The starting design is a nanobody with no well-defined modelled position on its target, a bacterial type II toxin-antitoxin system toxin of the RelE/ParE family. The structures and binding effects described here may be plausible, but all are computed and none measured.

Target: MTISAKESVRKDLEDLFDKSEDRLRVWSAVVKAIEAGKYEHLKGNLRMFYRVRVGNYRAVFTRITGGVLVTRIADRKDVYKE

Starting nanobody: QVQLQESGGGLVQPGGSLRLSCAASGTTFGLLAMGWYRQAPGKERELVASIMVGFSPDYAESVEGRFTISRDNVKNTLYLQMNSLKPEDTAMYYCRDFASGSWGQGTQVTVSS

A model of the two together, with the target as the first chain:
């Protein structure tokens, strides 16, 4: 399984964390959760997406040929404001 | 928990090449987010190159086009290929695993005629 991310997710991490170390730590936890199958299938208008929980943060991904594409990461309070 | 061991440093002439290795061991699985730092005498340690699963590698402007970061997930080893070396690349080079925050002990690179 290949894990890919939109470049906008790099900006999401920069918006969440001032320090590169924190960005990389949280991103690593997201990748580990996806590889372990620790995610939930979303419903309704978001039925093409899955959600990963890492502490107070949520990452959203969709399935693509041969893997997954992570499309967003946000604080749990902000993930529902779309 | 993650133990990191750098190797491959040495003395090289300007224009030469070196390949640094960082072997990871311990309780952590594969190398998901890692970087290479360097510290020259009298200067702050600086990030030279980093790699994260899912994204393109990232490089400091001073090494762009000359250095290439890569990893071997089977060997749990991070590499830094350094080409077209210059005297200003002389430094102690360190690898870091960002998930654990662990550092290696460093390997010296000296570029001198």
């Amino acid at each position: 399984m290949t894990i890919s991310a939109k470049e906008s997710v790099r900006k999401d991490l920069e918006d969440l964390f001032d320090k590169s170390e924190d960005r990389l730590r949280v991103w690593s936890a997201v990748v580990k959760a996806i590889e372990a199958g620790k995610y939930e299938h979303l419903k309704g208008n978001l039925r093409m997406f899955y959600r990963v929980r890492v502490g107070n943060y949520r990452a959203v991904f969709t399935r693509i040929t041969g893997g997954v594409l992570v499309t967003r990461i946000a604080d749990r309070k902000d993930v529902y404001k779309e | 928990q993650v133990q990191l061991q750098e190797s491959g440093g040495g003395l090289v002439q300007p224009g030469g090449s070196l390949r640094l290795s960082c072997a990871a061991s311990g309780t952590t699985f594969g190398l998901l987010a890692m970087g290479w730092y360097r510290q020259a005498p009298g200067k702050e340690r600086e990030l030279v190159a980093s790699i994260m699963v899912g994204f393109s590698p990232d490089y400091a402007e001073s090494v762009e086009g000359r250095f290439t970061i890569s990893r071997d997930n089977v060997k749990n080893t991070l590499y830094l290929q350094m080409n077209s070396l210059k005297p200003e690349d002389t430094a102690m080079y360190y690898c870091r695993d960002f998930a654990s925050g662990s550092w290696g002990q460093g390997t010296q690179v000296t570029v001198s005629s």

Residues are numbered sequentially along each chain, not by an antibody scheme. Every swap is made in the binder, on the best design so far, called the incumbent, which begins as the starting design.

When introduced into this binder, F55D+F98Y is predicted to impair binding. CDR2 trades an aromatic ring for a negative charge, and CDR3 gains a hydroxyl. Neither design docks reliably, so no contact explains the loss or separates the swaps.

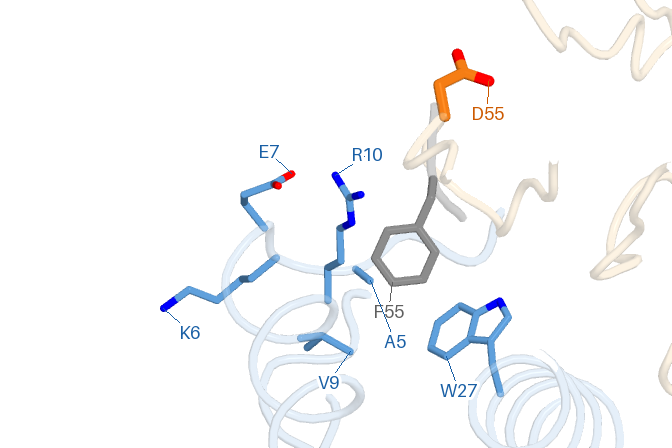
F55D beside target A5, V9, R10 and W27, with the old side chain gray, the new one orange and target residues blue. Dashes in these pictures mark polar contacts in a single prediction; only those that persist from model to model count as bonds in the text.

With M52D, the binder ranks below the incumbent in predicted binding. The pose remains uncertain, though replacing this greasy CDR2 side chain with a short, charged one may remove useful nonpolar surface.

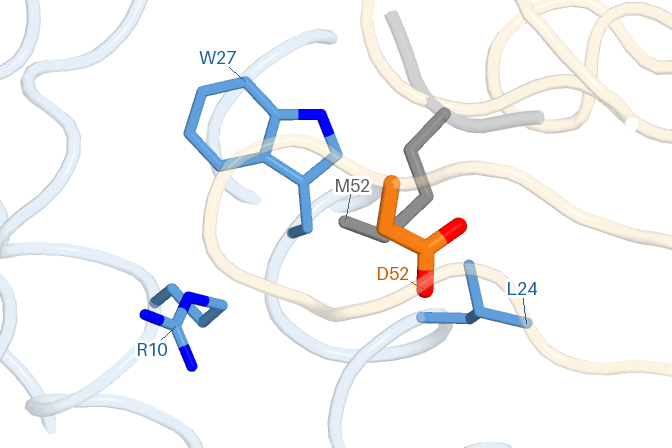
M52D with target R10, L24 and W27.

Set against the incumbent, the R96L variant is expected to bind more weakly. Leucine removes a positive charge from CDR3, but without a trustworthy pose, no partner for that charge can be identified.

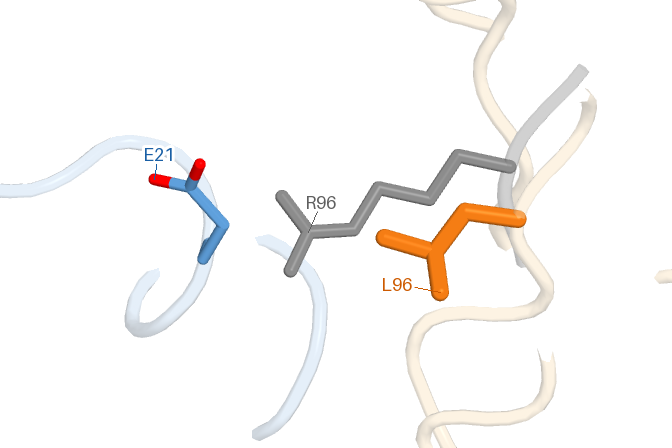
R96L with target E21.

For the complex, F55Y+R96H is a predicted affinity-reducing change. Tyrosine keeps the CDR2 ring, while histidine is shorter than arginine and mostly uncharged. Placement is again unresolved, and either swap could be responsible.

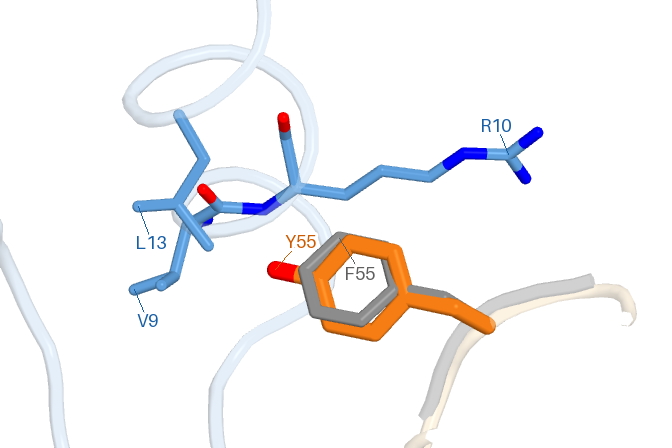
F55Y with target V9, R10 and L13, the old binder laid onto the new pose.

The binder bearing R96K performs about like the incumbent in the prediction, so arginine stays. Neither has a settled pose, but lysine's tolerance, where leucine fared worse, suggests that positive charge matters here.

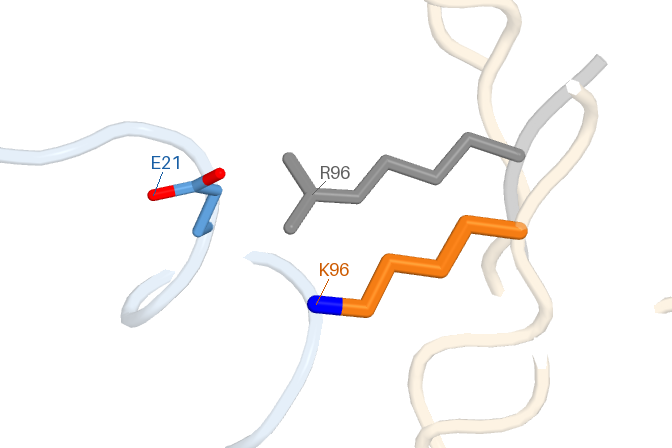
R96K with target E21.

The A99G variant is predicted to bind better and becomes the incumbent. A defined pose emerges, with this CDR3 glycine just grazing target S28. Losing the methyl group may let the loop approach the target helix, or adopt a backbone shape that alanine disfavors.

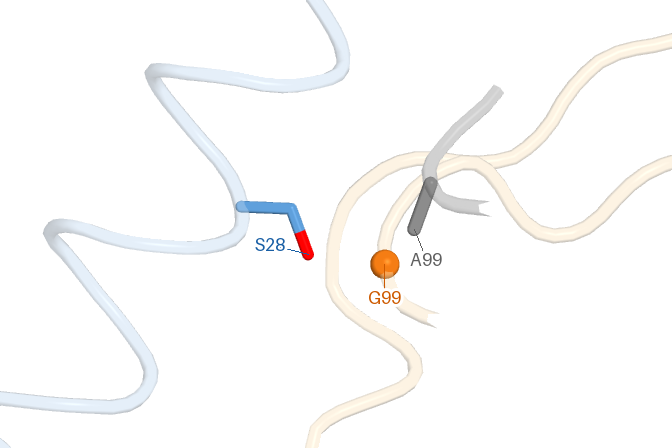
A99G with target S28.

Introducing F98Y on the A99G background impairs computed binding. Phenylalanine rests against target E21 and L24, whereas tyrosine keeps only L24. Binder Y37 also loses its hydrogen bond and packing with target E21, so the added hydroxyl seems to disturb the surrounding patch.

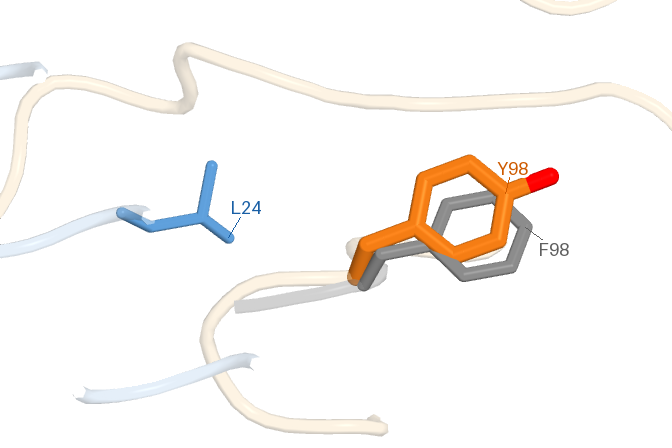
F98Y with target L24, the old binder laid onto the new pose.

With G99Y, predicted binding falls below the incumbent's. The light touch on target S28 gives way to an uncertain pose. Since both alanine and tyrosine trail glycine, there may be little room for a side chain here.

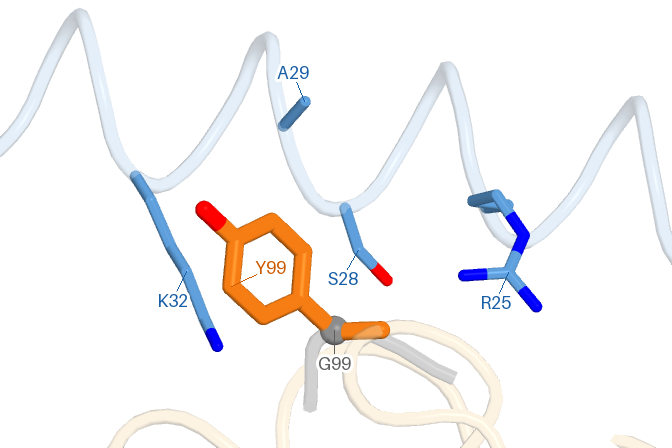
G99Y with target R25, S28, A29 and K32.

Compared with the incumbent, G30D+F55Q is expected to bind far more weakly, and no reliable pose survives. In the incumbent, G30 in CDR1 brushes target S28 and K32, while F55 nestles against target A5, V9, R10 and W27. Glutamine would suit that largely nonpolar patch poorly, but the new aspartate could also contribute.

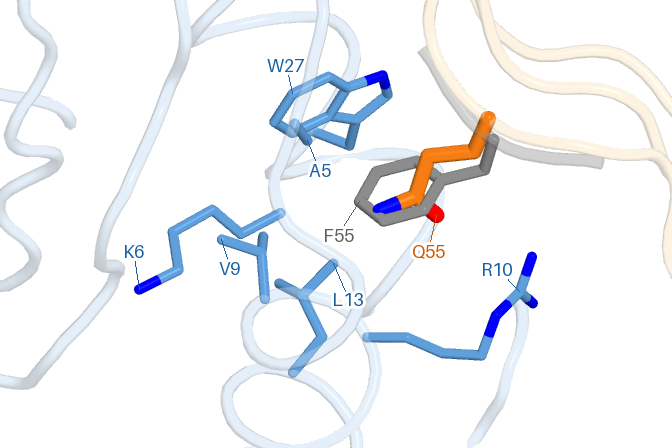
F55Q with target A5, K6, V9, R10, L13 and W27.

G54K is modelled as an affinity-reducing swap. This CDR2 glycine skims target I3, S4 and A5, along a strand, and with lysine the binder has no clear placement. A long side chain may crowd the strand, or the loop may need glycine's flexibility.

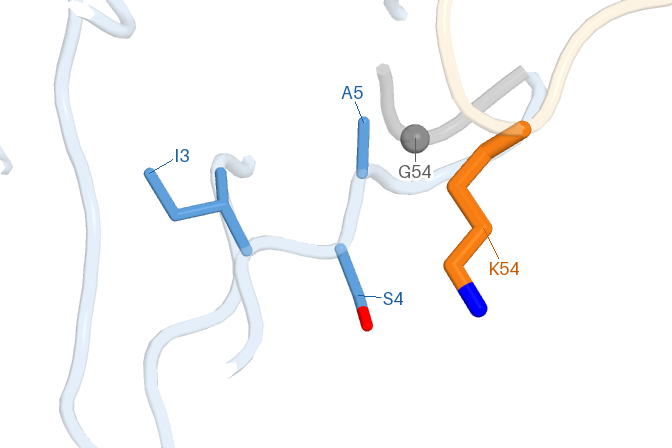
G54K with target I3, S4 and A5.

The binder bearing R96N underperforms the incumbent in the prediction, and its pose becomes uncertain. The incumbent's R96 forms a salt bridge with target E21, which neutral asparagine cannot reproduce. A need for that charge would also fit the earlier leucine and lysine results.

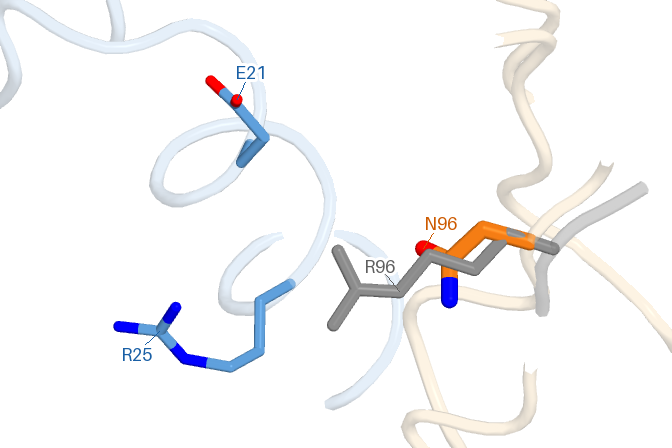
R96N with target E21 and R25.

The F29S variant is predicted to bind far better and takes over as incumbent, keeping A99G. Both residues make only glancing contact with target K32 and E35, so the local contacts do not explain the gain. Elsewhere, binder V53 now packs against target V31 and binder S56 hydrogen-bonds to target R10, although binder Y37 stops packing against target E21. Removing the bulky CDR1 ring may let CDR2 seat better.

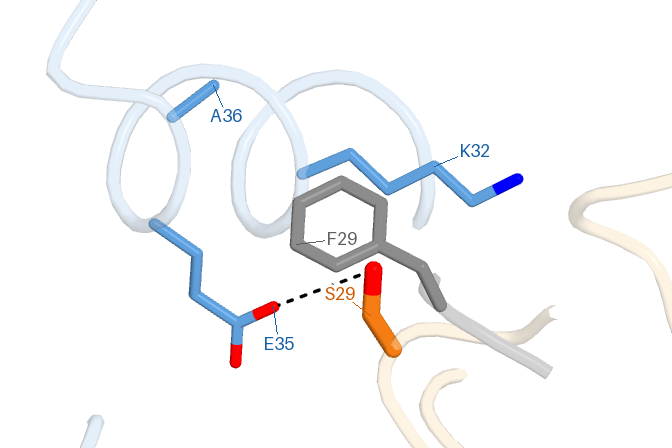
F29S with target K32, E35 and A36.

When introduced into this new incumbent, F98Y greatly impairs predicted binding. Both rings lie against target E21 and L24, so the contacts leave the drop unexplained. One possibility is a cost for burying the hydroxyl.

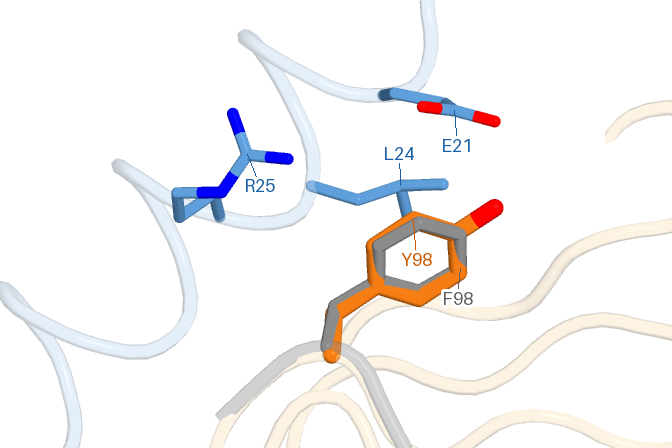
F98Y with target E21, L24 and R25.

With S29N+F98Y, the binder ranks far below the incumbent in computed binding. The pose is no longer dependable, leaving no clear counterpart to serine's brush with target K32 and E35 or phenylalanine's packing on target E21 and L24. F98Y alone already causes a large drop, so asparagine's own effect is unknown.

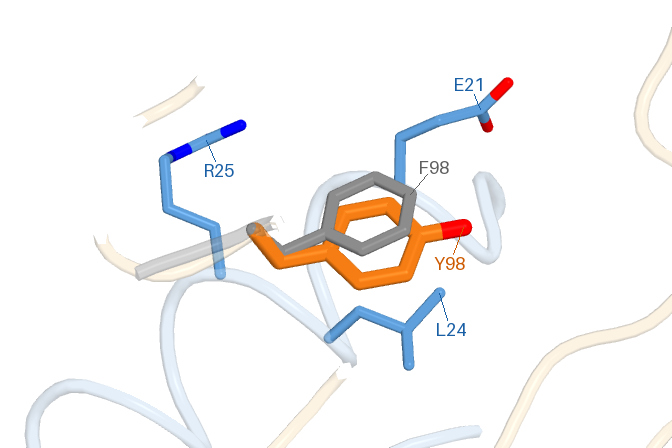
F98Y with target E21, L24 and R25, the variant laid onto the earlier design's pose.

Against the incumbent, V53F is expected to bind far more weakly. This CDR2 valine packs against target V31 while its backbone hydrogen-bonds to target W27. With phenylalanine the docking is unresolved, perhaps because the larger ring pushes that backbone away.

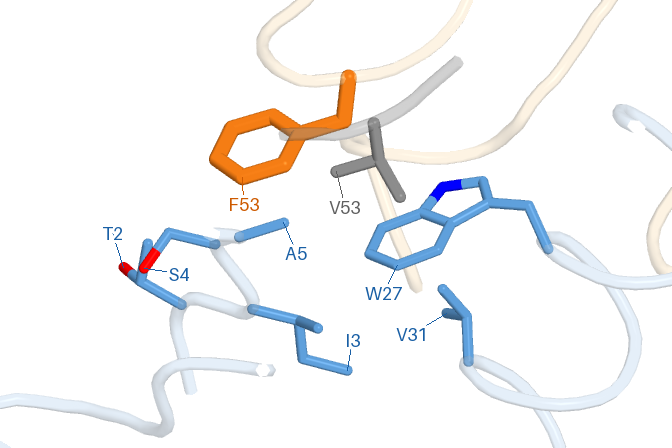
V53F with target I3, A5, W27 and V31.

L32W+D58Q is a predicted affinity-enhancing change and becomes the incumbent. In CDR1, leucine packs against target V31 and K32. Tryptophan keeps both, extends to target I3 and E35, and hydrogen-bonds to E35, as its broad ring and NH group allow. In CDR2, aspartate only skirts target R10 and S20, whereas the longer glutamine packs and hydrogen-bonds with R10.

The backbones of binder G30 and G99 also gain hydrogen bonds to target E35 and S28, respectively. In exchange, binder V53 loses its packing on target V31, binder F55 loses target L13, and binder R96 comes near the like-charged target R25. Neither swap is tested alone, so the credit belongs to the pair.

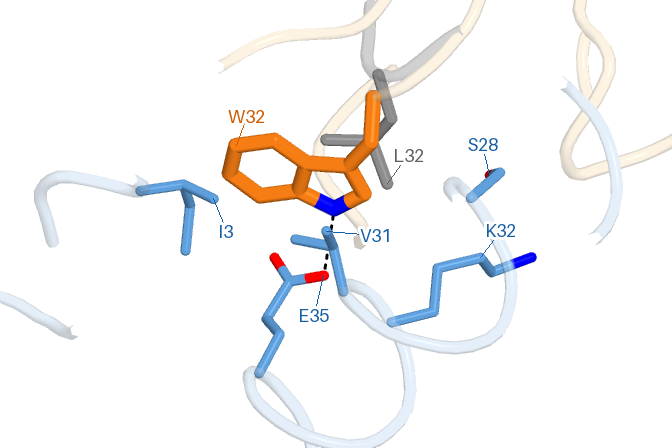
L32W with target I3, S28, V31, K32 and E35.

The best design overall carries F29S+L32W+D58Q+A99G. Its predicted binding is far better than the starting design's, and its interface is modelled with confidence.

Final nanobody: QVQLQESGGGLVQPGGSLRLSCAASGTTSGLWAMGWYRQAPGKERELVASIMVGFSPQYAESVEGRFTISRDNVKNTLYLQMNSLKPEDTAMYYCRDFGSGSWGQGTQVTVSS

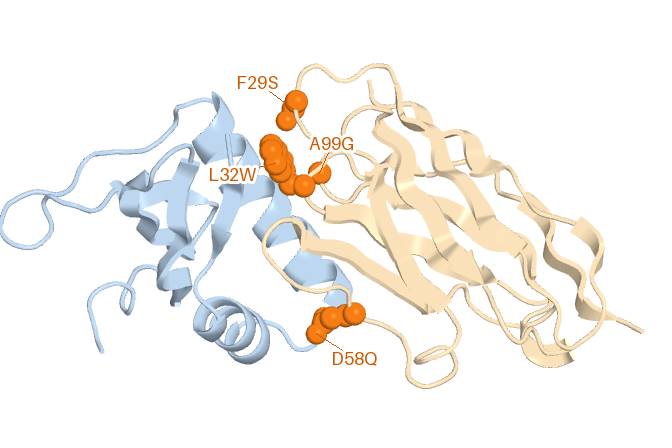
The whole final complex, with the target pale blue, the binder pale orange and side chains that differ from the start as orange spheres.

For this mostly helical site, the predictions favor a nonpolar center with hydrogen bonds around it. Binder M52 covers target L13, L24 and W27, F55 lies against target A5, V9, R10 and W27, and F98 meets target E21 and L24. Binder A33 and S50 also pack against target L24. At one edge, binder W32 adds aromatic packing and joins S29 and the G30 backbone in hydrogen-bonding to target E35. At another, binder Q58 and the S56 backbone engage target R10.

The predictions also favor compact binder residues at close approaches: serine at 29, valine at 53, and glycine at 54 and 99. Position 96 does best with a positive charge, despite its proximity to target R25 in the final model. They argue against bulk at those compact positions, aspartate at 52, leucine or asparagine at 96, and tyrosine at 98. Replacing F55 also looks unpromising, though it is only ever changed alongside another swap.